# Side-chain swaps in a minibinder against a Streptomyces DUF6086 protein

The target is a DUF6086 family protein from Streptomyces albus, possibly a single domain of it.

Target sequence: MGAIEEDECERDATDFPAFVETLLKQHRSSQHAVLRTLLEGFTGSAVVLLQRAGLERRAVEAASTEWPFWETRATRLSASMTR

The starting design is a helical minibinder of 94 residues: TDEDEELNEEQLKILKEMATEPIKNLAKGMGISAEDLKELLEELKKAKTAKEIIEVLKKFVIKILEKNGDKEGKKELIKIFEEIIKGILKFLIS

A model of the two together, with the target as the first chain:
Amino acid sequence: MGAIEEDECERDATDFPAFVETLLKQHRSSQHAVLRTLLEGFTGSAVVLLQRAGLERRAVEAASTEWPFWETRATRLSASMTR
Amino acid sequence: TDEDEELNEEQLKILKEMATEPIKNLAKGMGISAEDLKELLEELKKAKTAKEIIEVLKKFVIKILEKNGDKEGKKELIKIFEEIIKGILKFLIS
């Protein structure tokens, strides 16, 4: 049955979106300038991966009013990456 | 092209691109010399495993901390970024 296999894929996909939510939260709460700067780069990369996989819904909800910031960074980063 | 992103050299290429942009964007503003940046990017380009990419990123974080941060907090920050990098790699490889 395909439903069971889809559940396994969704569990892997769910693990990554939850991980990205953690990065978003850590960026929001951190007072460490170097950590925030590095998170902006790597979280942007993670958002690109979410968008390419069609899994960005949880990140959009988690980022709330900050989502345009992350979407802009992800779009710029994705445009600089070769396929 | 749908699932042509395999757990091999293509994912390694994507990971290198995702590491390269933060290094390039942050190095100048965080006080990393042009020579150190060149060395880091060359090491990243030559990396063939996830472990080698992680080592280059750790070098980058260390250099930034030496220029900008409290050396007493260095181990914890490196550990945090190692965990972040491993999380991204786990998704790409899985």

The site is mostly helical. It includes nonpolar target residues such as Phe16, Phe19, Leu35, Leu38, Phe42 and Leu49, along with charged Glu40, Arg73 and Arg76. All structures and effects on binding described here are computed, not measured.

Each trial makes one or two swaps in the binder and is compared with the template, the best design so far.

## Trial 1: Leu92Met

What does Leu92Met do in the binder's helix 4? Predicted affinity stays about the same. Leucine only grazes target Leu49, while the more flexible methionine rests against it. The closer contact brings no clear benefit, and the starting design remains the template.

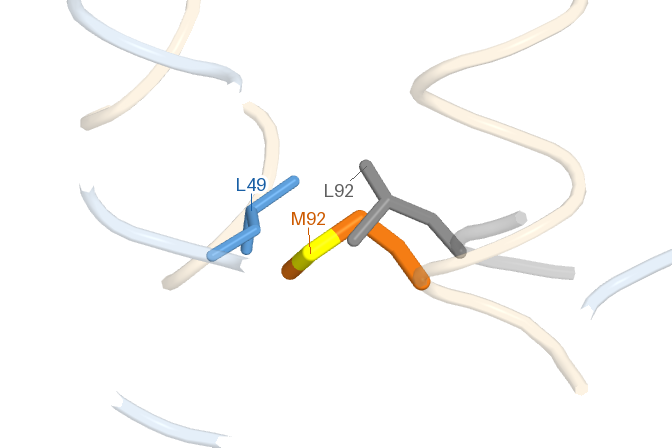
Leu92Met near target Leu49, with the old side chain gray, the new one orange and target residues blue. The close-ups each come from a single predicted structure, whose polar contacts are dashed; the text goes by what most predictions agree on, which may be fewer bonds.

## Trial 2: Leu26Tyr and Leu92Tyr

How does the binder fare with Leu26Tyr in helix 1 and Leu92Tyr in helix 4? It is expected to be a weaker binder, so both are dropped. In the template, Leu26 lies against target Thr37 and Leu38, and Leu92 skims target Leu49. The variant cannot be placed reliably on the target. A bulky ring may crowd either position, but the two effects cannot be separated.

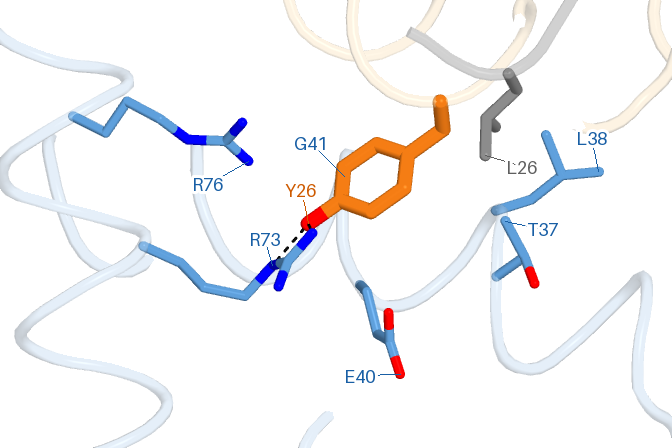
Leu26Tyr with target Thr37, Leu38, Glu40, Gly41, Arg73 and Arg76.

## Trial 3: Leu26Pro

What follows from Leu26Pro? Predicted affinity hardly moves, and the template stands. Proline gives up target Leu38 and only brushes target Thr37. Elsewhere, the backbone hydrogen bond from binder Met18 to target Ser45 disappears, while binder Leu65 meets target Val34. Proline often strains a helix, and the contacts do not explain this tolerance.

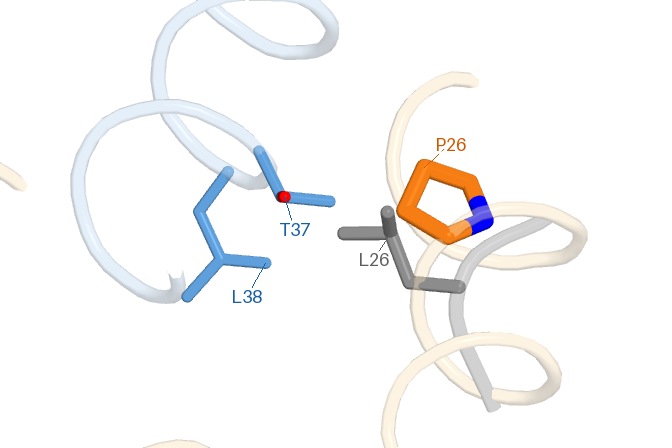
Leu26Pro beside target Thr37 and Leu38.

## Trial 4: Glu5Asp and Lys13Glu

Do Glu5Asp in a loop and Lys13Glu in helix 1 matter? The pair is expected to bind about as well as the template and is not kept. Position 5 stays clear of the target, and position 13 loses a faint touch with target Thr82. Both probably lie too far out to count for much.

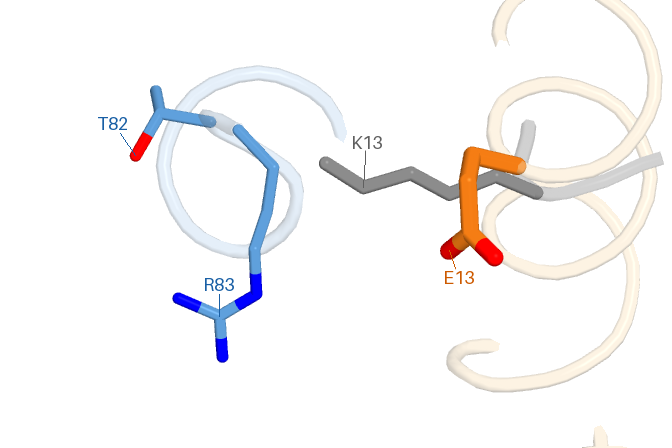
Lys13Glu near target Thr82 and Arg83.

## Trial 5: Glu21Asn

What happens with Glu21Asn in helix 1? Predicted affinity is essentially unchanged, as is the template. Neutral asparagine keeps the contact with target Leu77 but loses the salt bridge to target Arg76, suggesting that this charge pair contributes little here.

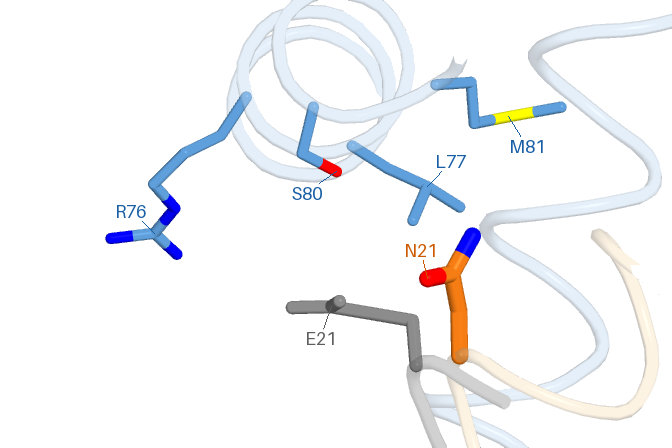
Glu21Asn with target Arg76, Leu77, Ser80 and Met81.

## Trial 6: Pro22Val

How does Pro22Val in helix 1 compare? It is expected to be a stronger binder and becomes the template. Proline touches target Gly41 and Phe42. Valine keeps Phe42, while binder Leu26 picks up Gly41 and binder Val61 also reaches Phe42. Valine restores a backbone NH and offers a compact nonpolar surface, which may help the helix settle around the target's aromatic ring.

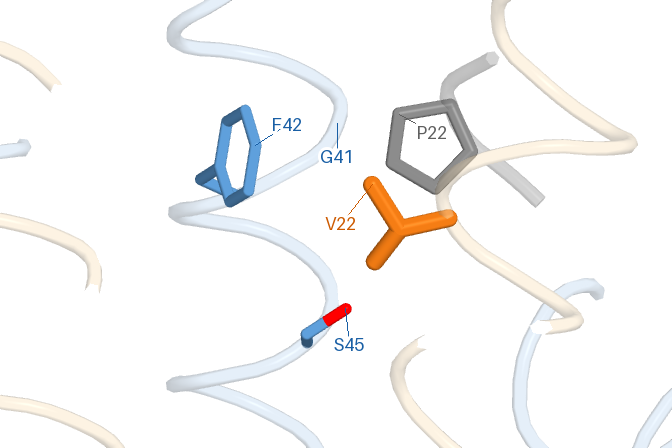
Pro22Val beside target Gly41, Phe42 and Ser45.

## Trial 7: Glu76Asp and Phe91Ile

What comes of Glu76Asp and Phe91Ile, both in helix 4? Predicted affinity decreases sharply, and neither is retained. In the template, Glu76 has no lasting hold on the target, whereas Phe91 spans target Phe16, Leu49 and Leu55. The variant's binding position is uncertain. Losing the ring is the likelier cause, though aspartate could also destabilize the helix.

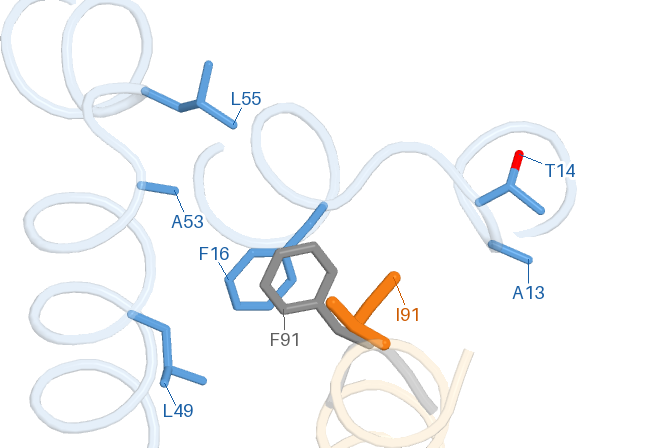
Phe91Ile among target Ala13, Thr14, Phe16, Leu49, Ala53 and Leu55.

## Trial 8: Gly87Tyr

What is the effect of Gly87Tyr in helix 4? Predicted affinity holds level, so the template stays. Glycine scarcely reaches target Phe16 and Phe19, while tyrosine lies against both. Binder Met18, meanwhile, loses target Leu49. There seems to be room for a ring at 87 but little reward.

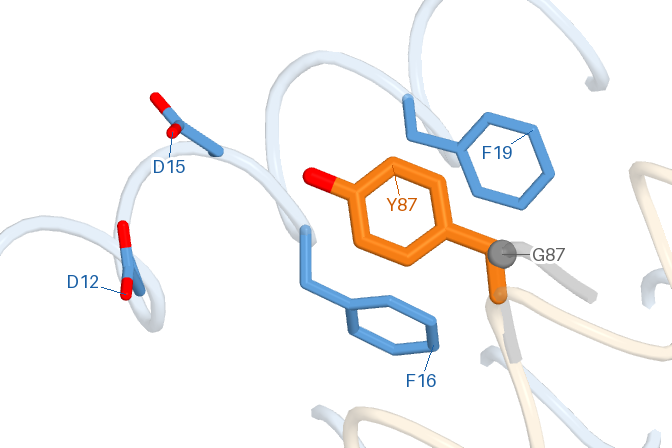
Gly87Tyr with target Asp12, Asp15, Phe16 and Phe19.

## Trial 9: Ile88Val

Where does Ile88Val in helix 4 leave the design? A weaker binder is expected, and isoleucine is kept. It contacts target Phe42 and Ala46, whereas valine touches target Phe19 instead. Being one carbon shorter, valine probably fills this nonpolar space less well.

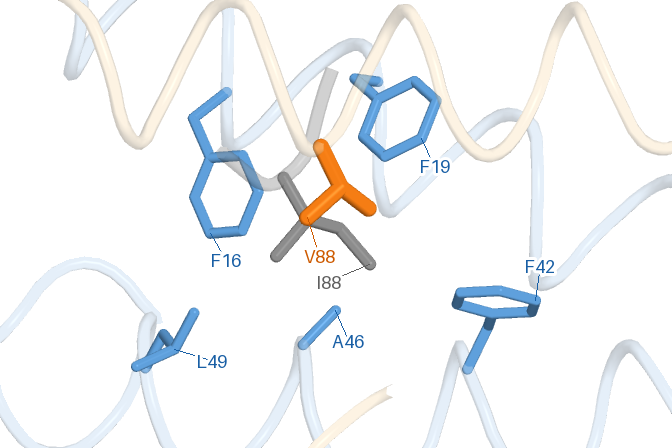
Ile88Val among target Phe16, Phe19, Phe42, Ala46 and Leu49.

## Trial 10: Glu21Asn and Phe81Ala

What if Glu21Asn is paired with Phe81Ala in helix 4? Predicted affinity decreases, and the pair is discarded. Position 21 shifts from target Ser80 to Leu77. Phe81 covers target Leu35, Leu38, Leu39 and Phe42, all of which alanine gives up. That loss is the likelier cause, although Glu21Asn alone was neutral only on an earlier template.

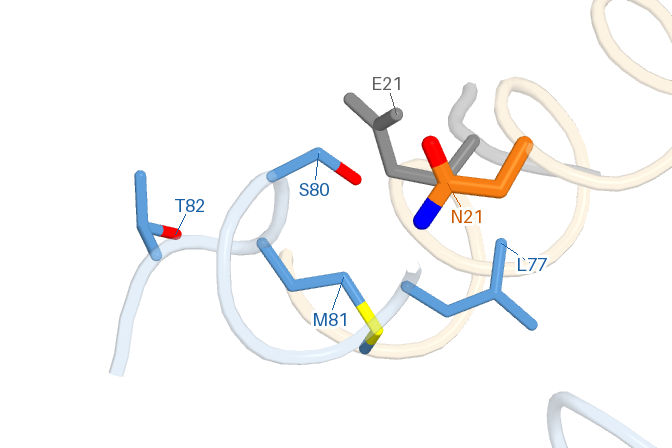
Glu21Asn near target Leu77, Ser80, Met81 and Thr82.

## Trial 11: Asn25Thr and Gly29Lys

How do Asn25Thr and Gly29Lys in helix 1 turn out? Predicted affinity increases, and both enter the template. Neither old residue engages the target consistently. Thr25 now brushes target Arg73, while Lys29 lies along target Thr37 and forms a salt bridge with target Glu40, despite Arg73's positive charge nearby. The bridge is a plausible source of the gain, but the swaps arrive together.

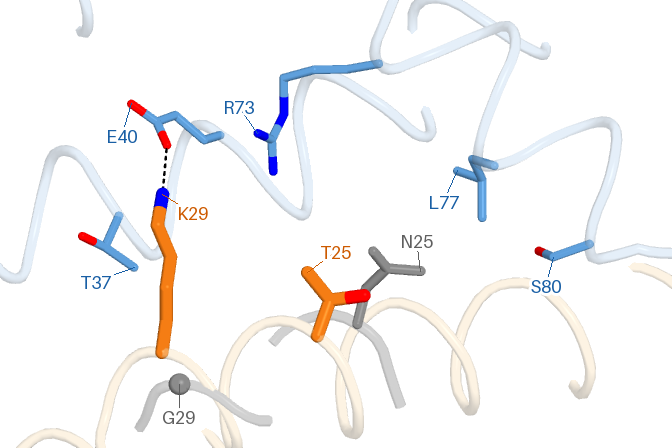
Gly29Lys and Asn25Thr with target Thr37, Glu40, Arg73, Leu77 and Ser80.

## Trial 12: Phe91Met

What does Phe91Met bring? This variant is expected to be a weaker binder, so Phe91 stays. Methionine keeps target Phe16 and Leu49 but lets go of Leu55. A broad, rigid ring appears to fill this patch better than a flexible chain, which also fits the Phe91Ile trial.

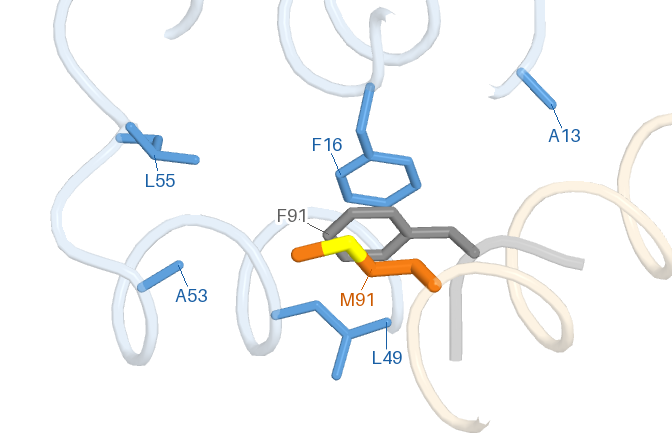
Phe91Met among target Ala13, Phe16, Leu49, Ala53 and Leu55.

## Trial 13: Lys29Ile

How does the design respond to Lys29Ile? Predicted affinity decreases steeply, and lysine remains. Isoleucine still touches target Thr37 and removes the like-charge pairing with target Arg73, but it cannot bridge to target Glu40. Binder Met30 also loses target Val34. The salt bridge seems to outweigh any repulsion.

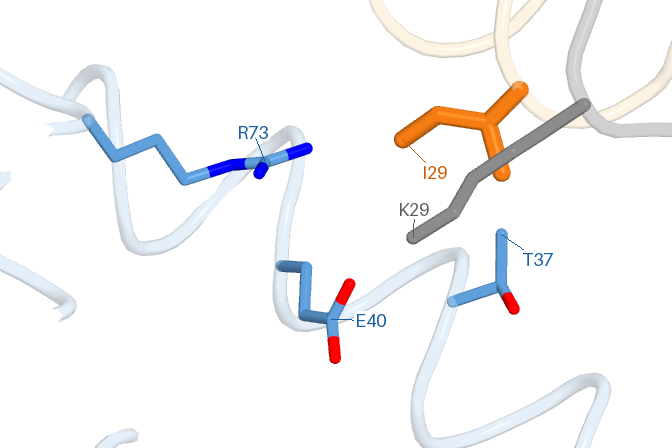
Lys29Ile beside target Thr37, Glu40 and Arg73.

## Trial 14: Met18Val

What results from Met18Val in helix 1? The design is expected to be a much stronger binder and takes over as the template. Methionine contacts target Ser45, Leu49 and Met81, while valine sits against target Phe42 and Ser45. Binder Glu21 gains salt bridges to target Arg73 and Arg76, and binder Thr25 hydrogen-bonds to Arg73, which is no longer close to binder Lys29. The smaller side chain may let the helix reseat and align these polar partners.

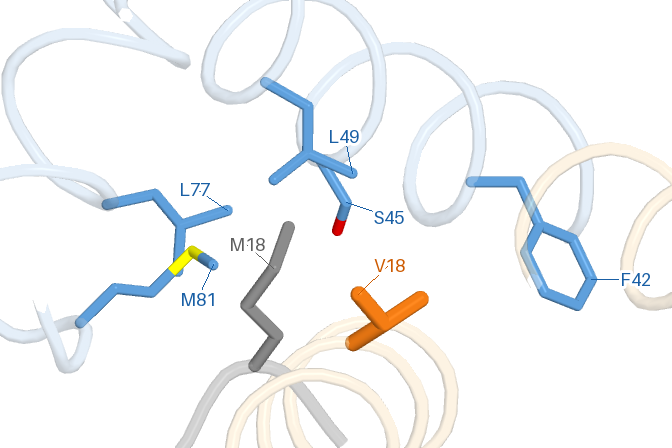
Met18Val with target Phe42, Ser45, Leu49, Leu77 and Met81.

## Trial 15: Phe81Ala and Gly87Tyr

What do Phe81Ala and Gly87Tyr do together? Predicted affinity shows no real change, and neither is adopted. In this template Phe81 touches only target Phe42, and alanine is modelled against both Leu38 and Phe42. Tyr87 extends glycine's faint contacts to cover target Ala13, Phe16 and Phe19. The ring at 81 may matter less now, or tyrosine may offset its loss.

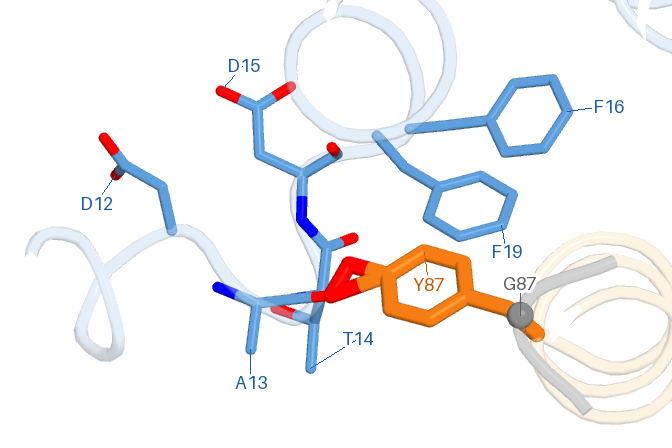
Gly87Tyr with target Asp12, Ala13, Thr14, Asp15, Phe16 and Phe19.

## Trial 16: Ser94Gln

Does Ser94Gln at the binder's C-terminus make a difference? Binding is predicted to be much the same, and serine stays. Neither polar side chain settles against the target, which probably explains the indifference.

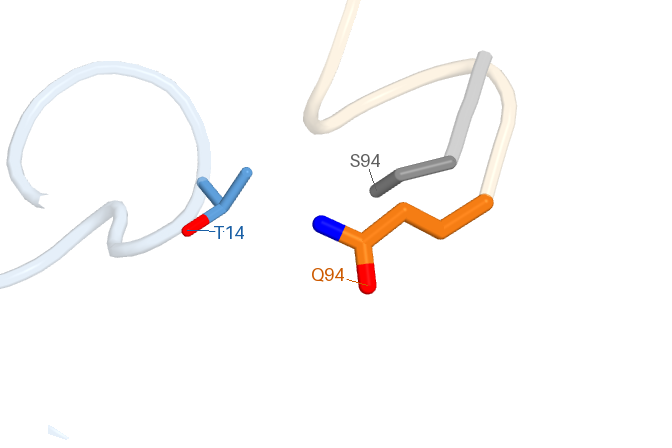
Ser94Gln with target Thr14.

## Trial 17: Gly87Tyr

How does Gly87Tyr alone fare on this template? Predicted affinity is again about equal, so it is not carried forward. Tyrosine rests on target Phe19, which glycine only skims, but binder Ile88 loses target Phe19 and Phe42. The ring seems to trade one contact for another, making it less likely that it masked a large cost of Phe81Ala.

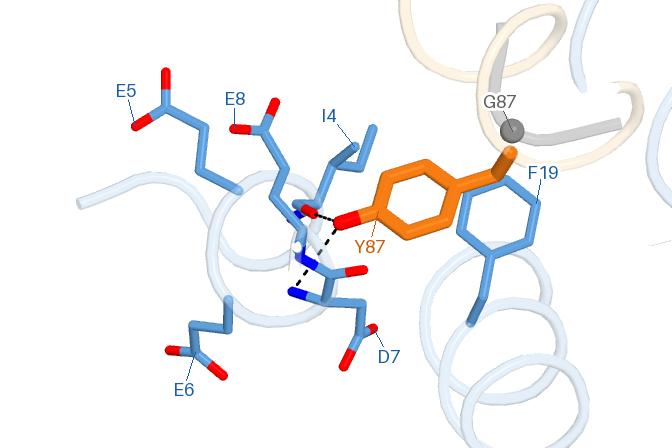
Gly87Tyr with target Ile4, Glu5, Glu6, Asp7, Glu8 and Phe19.

## The final design

The best design is the template from trial 14, carrying Met18Val, Pro22Val, Asn25Thr and Gly29Lys. It is expected to be a much stronger binder than the starting design, and its interface is predicted with confidence.

Final sequence: TDEDEELNEEQLKILKEVATEVIKTLAKKMGISAEDLKELLEELKKAKTAKEIIEVLKKFVIKILEKNGDKEGKKELIKIFEEIIKGILKFLIS

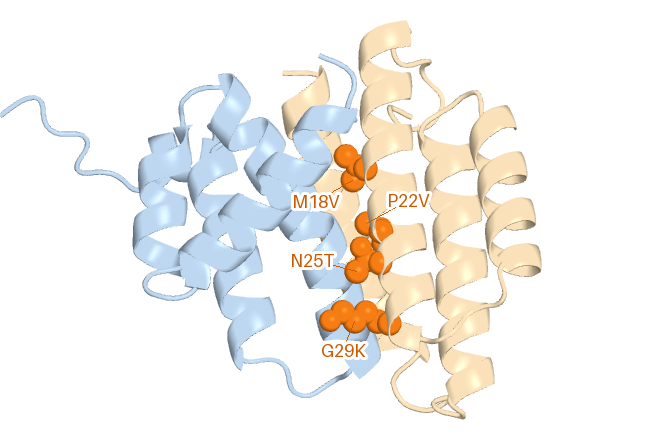
The final complex, with the target pale blue, the binder pale orange and side chains that differ from the start as orange spheres.

## What this target wants from a binder

The predictions favor a nonpolar core around target Phe42, with compact valines at binder positions 18 and 22. In helix 4, they favor isoleucine at 88, near target Phe19 and Phe42, and phenylalanine at 91, against target Phe16 and Leu49. The binder's Phe81 appears more important on an earlier template than on the final one.

Beside that core, they favor lysine at binder position 29, paired with target Glu40. Binder Glu21 and Thr25 complement the target's arginines, though neither is shown to be essential.

The swaps to avoid, by these predictions, are isoleucine at 29, valine at 88 and methionine at 91. Isoleucine at 91 and tyrosines at 26 and 92 are also suspect, but appear only in paired swaps. The changes tried at 5, 13, 87 and 94, like methionine at 92, offer no clear predicted gain.